Student: The target is a GRAM domain protein from Kurthia: MENTTSISTHLHAFLNKNERVQVQLVGNFAYVHAETKGTLFATNERICFYAHDDSAFLTFDYYEIDAVILHPDEVIFYNQGERHILSDIEQGNVEEFNQFVIDRMQIKS

The starting nanobody, numbered sequentially along its chain: QVQLQESGGGLVQAGGSLRLSCAASGRTDGTYLMGWFRKAPGKEREFVAAIRLSDGDTYYADSVKGRFAFSRDNAKNTVYLQMNSLKPEDTAVYYCVAYKRSNGRGSSTLFKTYWGQGTQVTVSS

The two are predicted to dock like this:
Amino acid sequence: MENTTSISTHLHAFLNKNERVQVQLVGNFAYVHAETKGTLFATNERICFYAHDDSAFLTFDYYEIDAVILHPDEVIFYNQGERHILSDIEQGNVEEFNQFVIDRMQIKS
Amino acid sequence: QVQLQESGGGLVQAGGSLRLSCAASGRTDGTYLMGWFRKAPGKEREFVAAIRLSDGDTYYADSVKGRFAFSRDNAKNTVYLQMNSLKPEDTAVYYCVAYKRSNGRGSSTLFKTYWGQGTQVTVSS
Repeated sequence: MENTTSISTHLHAFLNKNERVQVQLVGNFAYVHAETKGTLFATNERICFYAHDDSAFLTFDYYEIDAVILHPDEVIFYNQGERHILSDIEQGNVEEFNQFVIDRMQIKS
Repeated sequence: QVQLQESGGGLVQAGGSLRLSCAASGRTDGTYLMGWFRKAPGKEREFVAAIRLSDGDTYYADSVKGRFAFSRDNAKNTVYLQMNSLKPEDTAVYYCVAYKRSNGRGSSTLFKTYWGQGTQVTVSS
């Protein structure tokens, strides 16, 4: 059994050619006016969120990310002054995700 | 706002074929991806197929791969789902969807999903 990802086949349709998912988390994402369960994933180009109710797909280019706040159980980042939180994480490694994003922020400028 | 209208559903015997159509009207600019989902009683909504409009690449759920074919008519803002070798487990309401940029900020940060009304497909044994 080599497949444990929550990324479905149709989510790859949202990615650019040569864009690859590198790390992902499943949890509740606080965006706009609601919290919704979904997959937060980082690619070689950006952070993305897909709502599991199929209502929306969000992207955050690395050069637009202002900060990542380290927390053991949540992912917290700022995008163009707005705070975004993934909480109640039930799949994935928070530290791995944060490190990947931070590394990409230092490369992108 | 984009409006999506499905057609082509109906009753068909197992092994048969149907062709679903989805016509998009209204504000169709900024549509990134079009696709099909289906919902059967007692089951969660399921992805069926999608096409990325920028390059025409298609994506299929494993349960329909090799049996269903997605296509589009660029001139008519219409997408099609050819459904062959139909099985009773394909019985569902089929929904056309479009993922479209939802605001005028000039950013690709949010793609909102627009849904059609659905068309019933029933496959009898």

Tutor: All structures and binding outcomes here are computed; none is measured.

Student: What do G104Y and K112L do in CDR3?

Tutor: Together they are predicted to boost binding, and become the working design. G104 had no stable contact, whereas tyrosine packs against target V32 and H33 and hydrogen-bonds to H33. Position 112 only grazes the target either way. The ring may explain the gain, but neither mutation is tested alone.

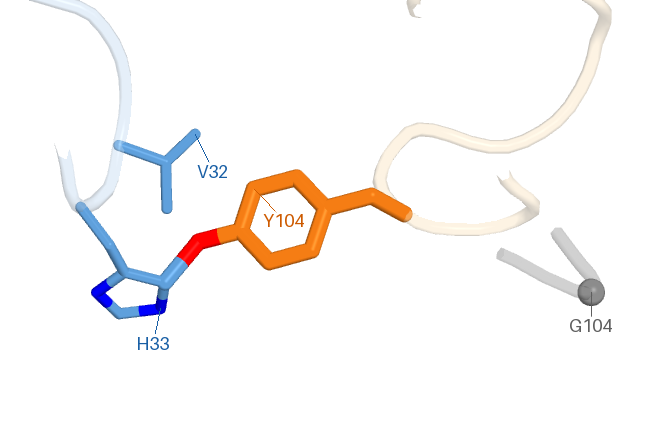
G104Y beside target V32 and H33, with the old binder overlaid on the new pose (old side chain gray, new orange, target blue). Only one of the repeated predictions is pictured each time, with dashes for its possible hydrogen bonds; the text counts only contacts that most of the models share.

Student: And L110W, also in CDR3?

Tutor: It is predicted to diminish binding sharply, so leucine stays. Both residues pack against target L58, and tryptophan also reaches target Y31. The contacts don't explain the loss, though the bulky ring may fit poorly.

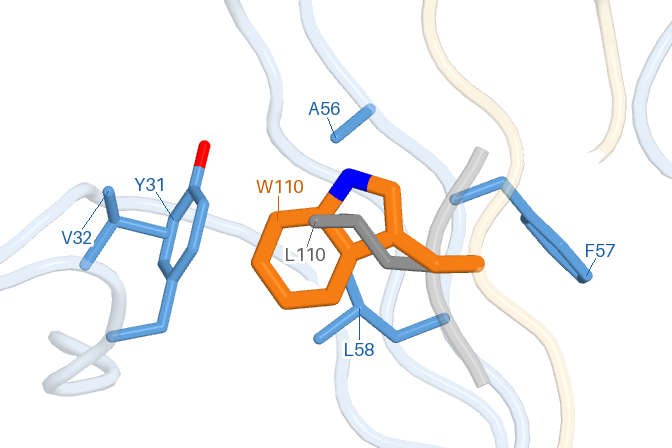
L110W with target Y31, V32 and L58.

Student: What about Y32D in CDR1 with Y104R?

Tutor: The pair is predicted to diminish binding greatly and is dropped. Binder Y32 packed against target F14 and hydrogen-bonded to its backbone; aspartate makes no lasting contact. R104 gives up tyrosine's hold on target V32 and H33 and merely brushes E82. Either mutation could be responsible.

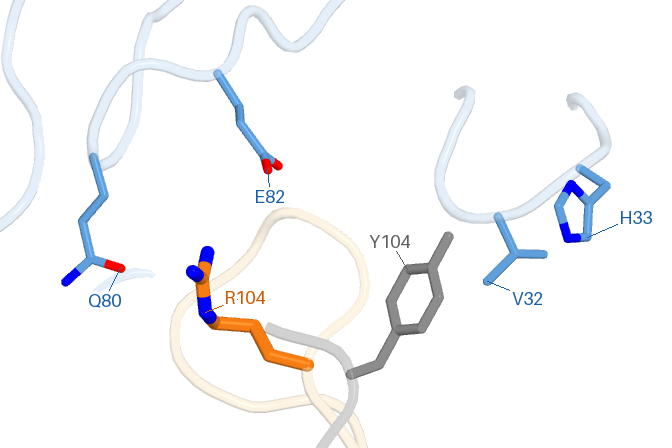
Y104R with target V32, H33 and E82.

Student: Suppose we make Y32A alone?

Tutor: That is predicted to boost binding, and joins the working design. Alanine also loses the contacts with target F14, but CDR3 gains some: the backbones of G106 and S107 hydrogen-bond to target N79 and Q80, and T109 packs against target T59. Removing the ring may let the binder settle differently.

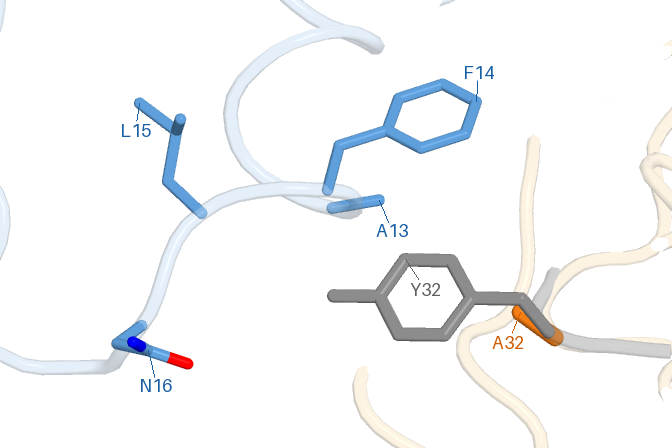
Y32A near target A13, F14 and L15.

Student: How does S107G fare in CDR3?

Tutor: It is predicted to diminish binding, so we keep serine. S107 rested against target F60 and made that backbone bond to Q80. Glycine only skims target E64, N79 and Q80. Although Y104 gains contact with target Y31, T109 stops packing against T59, perhaps because glycine loosens the loop.

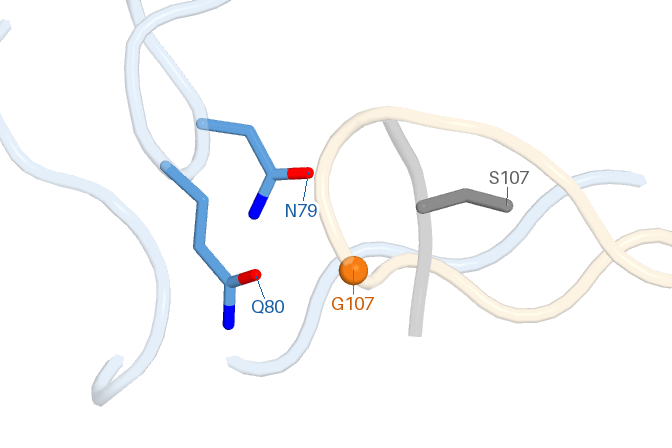
S107G near target N79 and Q80, with the old binder overlaid on the new pose.

Student: What happens with Y59I in CDR2 and S108K in CDR3?

Tutor: They are predicted to diminish binding substantially and are discarded. Isoleucine retains tyrosine's packing on target H12 and A13 and adds T9. Lysine, however, loses all of serine's contacts, including hydrogen bonds to target T59, D61 and E64. I suspect that loss, though the mutations aren't separated.

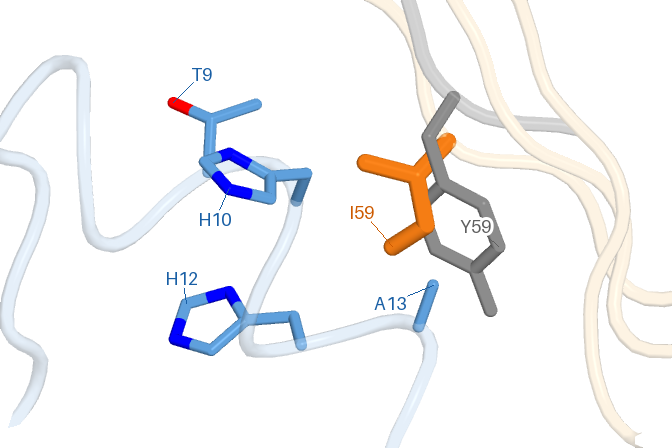
Y59I with target T9, H12 and A13.

Student: And F111L with T113S, further along CDR3?

Tutor: This combination is predicted to boost binding and becomes the working design. Like phenylalanine, L111 packs against target F14 and F57 and pairs with the F57 backbone. S113 preserves threonine's hydrogen bonds to the backbone of target D54 and S55. Meanwhile, binder Y99 gains packing and a hydrogen bond at D54. Smaller side chains may allow a closer fit, but neither earns individual credit.

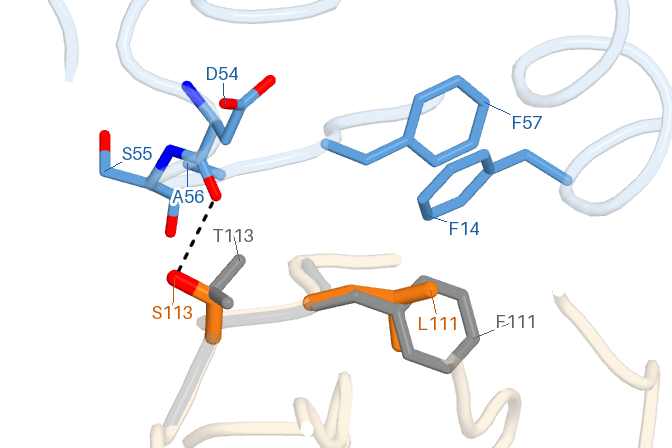
F111L and T113S with target F14, D54, S55 and F57.

Student: What do Y99M and L110Q do in that loop?

Tutor: They are predicted to diminish binding, so neither is kept. Methionine still packs against target F14 and adds A56, but loses tyrosine's packing and hydrogen bond at D54. Glutamine still meets target L58, though a polar group may suit that hydrophobic neighbor less well. Both could contribute.

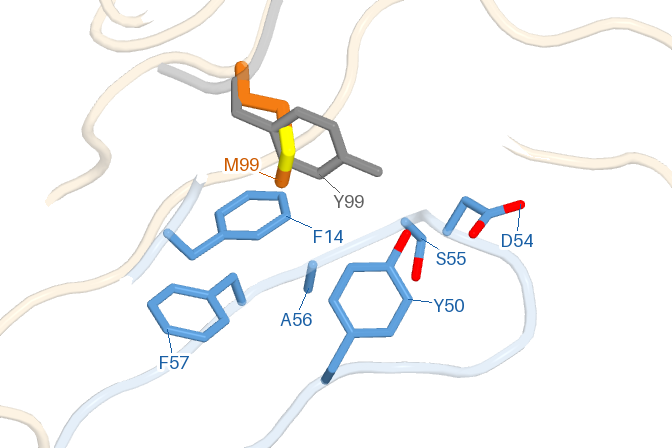
Y99M with target F14, D54 and A56.

Student: How about S113D?

Tutor: Aspartate is predicted to diminish binding steeply, and serine stays. The backbone pairing with target S55 survives, but the side-chain bonds to the D54 and S55 backbone disappear. Aspartate cannot donate hydrogen bonds as a hydroxyl does, and its charge probably repels D54.

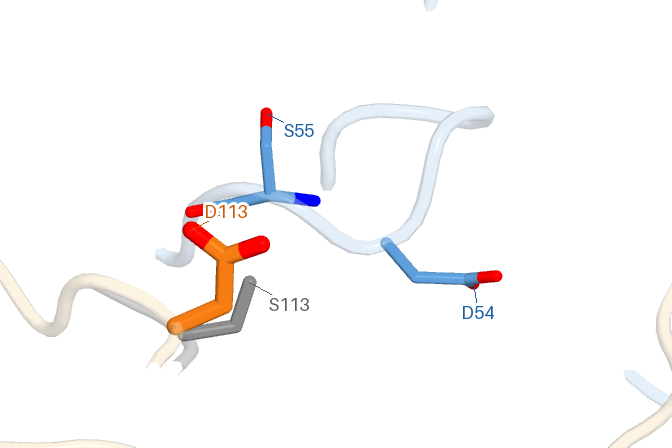
S113D beside target D54 and S55.

Student: What if Y99I comes with T109K?

Tutor: Together they are predicted to diminish binding heavily and are set aside. I99 keeps target F14 but loses D54. K109 forms salt bridges with target D61 and E64, yet retains only backbone pairing with T59, losing threonine's packing and other hydrogen bonds there. Binder G106 and S107 lose their contacts too. New salt bridges don't guarantee a better design.

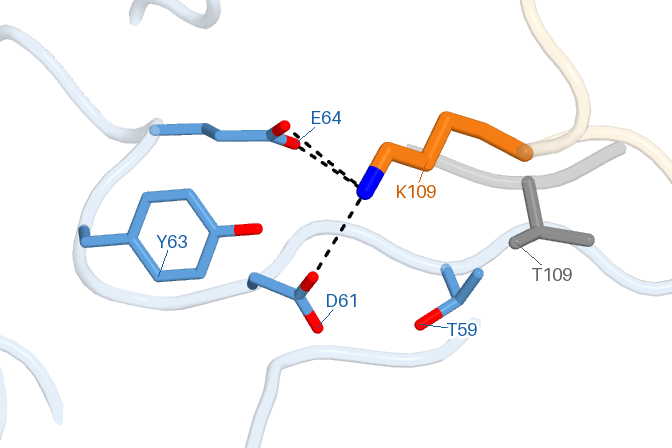
T109K with target T59, D61 and E64.

Student: And T109I by itself?

Tutor: Predicted binding is essentially unchanged, so the working design keeps threonine. Isoleucine, similarly branched, preserves the packing and backbone bonds with target T59, losing only the hydroxyl's bond. That bond seems dispensable.

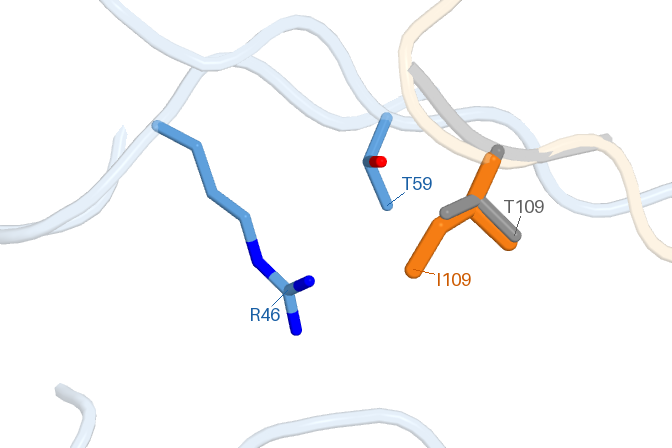
T109I with target R46 and T59.

Student: What about L112I?

Tutor: It is predicted to leave binding about level, and leucine remains. Both residues just graze target S55 and A56, so the difference in shape probably matters little.

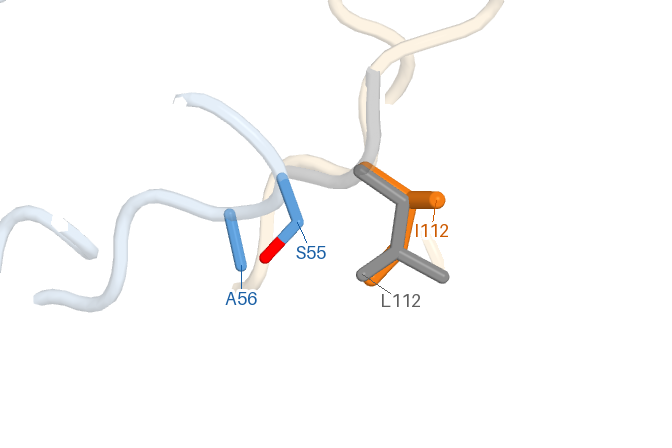
L112I near target S55 and A56.

Student: How do R52Y in CDR2 and L111Y fare?

Tutor: They are predicted to diminish binding severely and aren't adopted. Arginine hydrogen-bonded to the backbone of target H12, A13 and L15, while tyrosine scarcely reaches A13. Y111 keeps leucine's contacts with target F14 and F57. Losing arginine's several donors is the more visible cause, but a poorly placed hydroxyl at 111 could also matter.

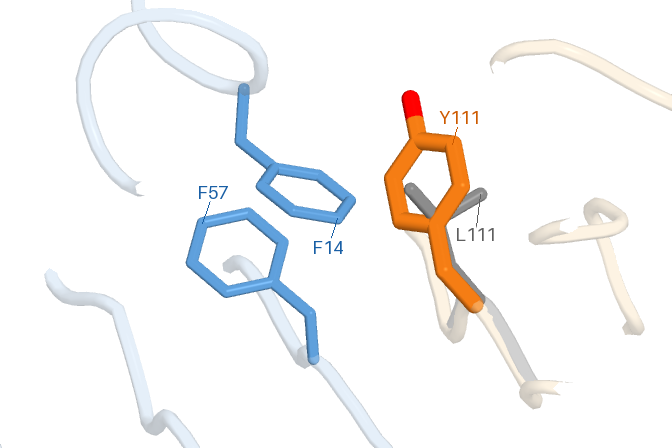
L111Y with target F14 and F57.

Student: And G106Y with L111G?

Tutor: This design is predicted to diminish binding by a wide margin, so we drop it. Y106 loses glycine's backbone bonds to target N79 and H84. G111 still pairs with the target F57 backbone but has no side chain to cover F14 and F57. Binder S107 and S108 also lose contacts, and either mutation might unsettle the loop.

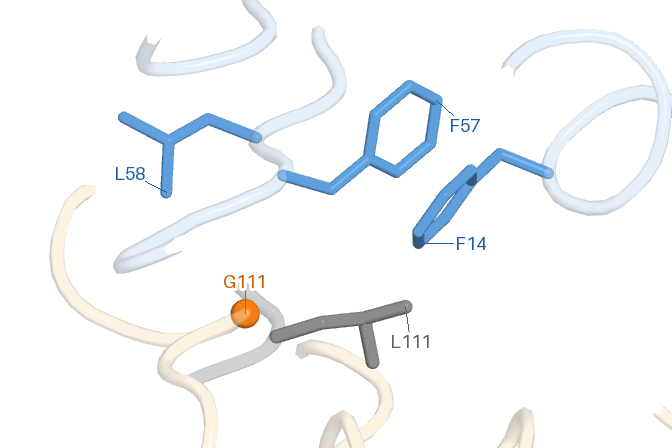
L111G with target F14 and F57.

Student: What does L33V do in CDR1?

Tutor: No appreciable change in binding is predicted, and we retain leucine. Valine covers the same target residues, A13 and F14, while binder R52 trades its hydrogen bond to A13 for packing. Either aliphatic residue seems adequate.

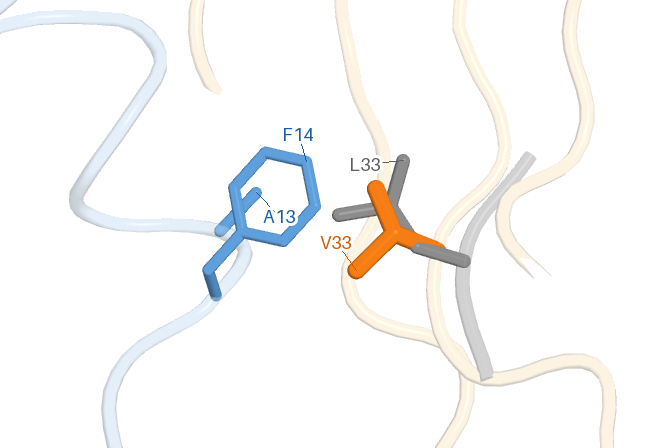
L33V with target A13 and F14.

Student: And S108R combined with S113D?

Tutor: These are predicted to diminish binding greatly, leaving the working design as it is. R108 keeps backbone pairing with target T59 and forms a salt bridge with D61, but loses serine's bonds to E64 and the D61 backbone. D113 loses all stable contact. S113D alone already fared very poorly, so arginine's own effect is unclear.

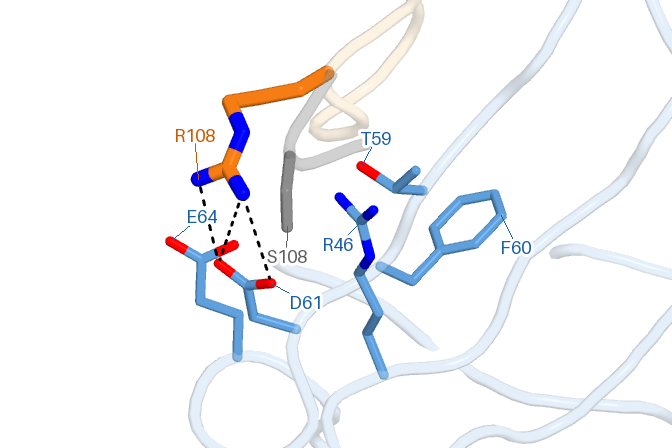
S108R with target T59, D61 and E64.

Student: Which design is best overall?

Tutor: The one carrying Y32A, G104Y, F111L, K112L and T113S. It is predicted to boost binding greatly over the start, with a confidently modelled interface: QVQLQESGGGLVQAGGSLRLSCAASGRTDGTALMGWFRKAPGKEREFVAAIRLSDGDTYYADSVKGRFAFSRDNAKNTVYLQMNSLKPEDTAVYYCVAYKRSNYRGSSTLLLSYWGQGTQVTVSS

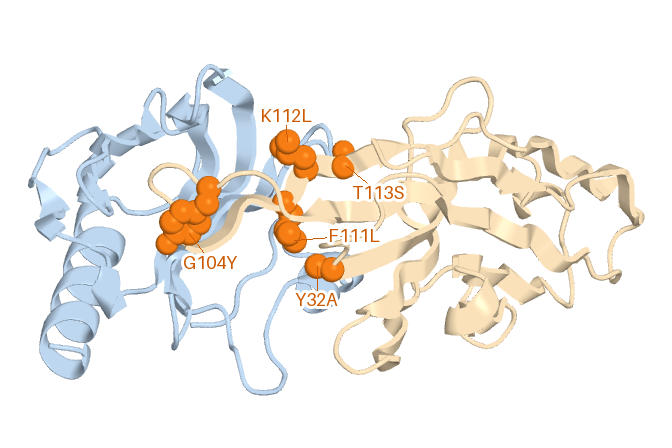
The final complex, target pale blue and binder pale orange, with side chains that differ from the start as orange spheres.

Student: What does this target want from a binder?

Tutor: The predictions favor a CDR3 whose backbone pairs with target S55, F57 and T59. Along it, they favor a small hydroxyl residue at 113, leucine at 110 and 111 against target L58, F14 and F57, threonine or isoleucine at 109, and serine at 107. Glycine at 106, serine at 108, and tyrosine at 99 and 104 are worth keeping, although that evidence comes from paired mutations and Y104 has no stable contact in the final model.

Around target H12 to L15, the favored design has an aliphatic residue at 33, arginine at 52 (also tested only in a pair) and tyrosine at 59, with alanine preferred to tyrosine at 32. Framework F37, R45 and W115 meet target D54, and F47 meets H10, but none was varied.

The predictions argue against aspartate at 113, tryptophan at 110 and glycine at 107, and give no encouragement to chasing target D61 and E64 with long, positively charged side chains.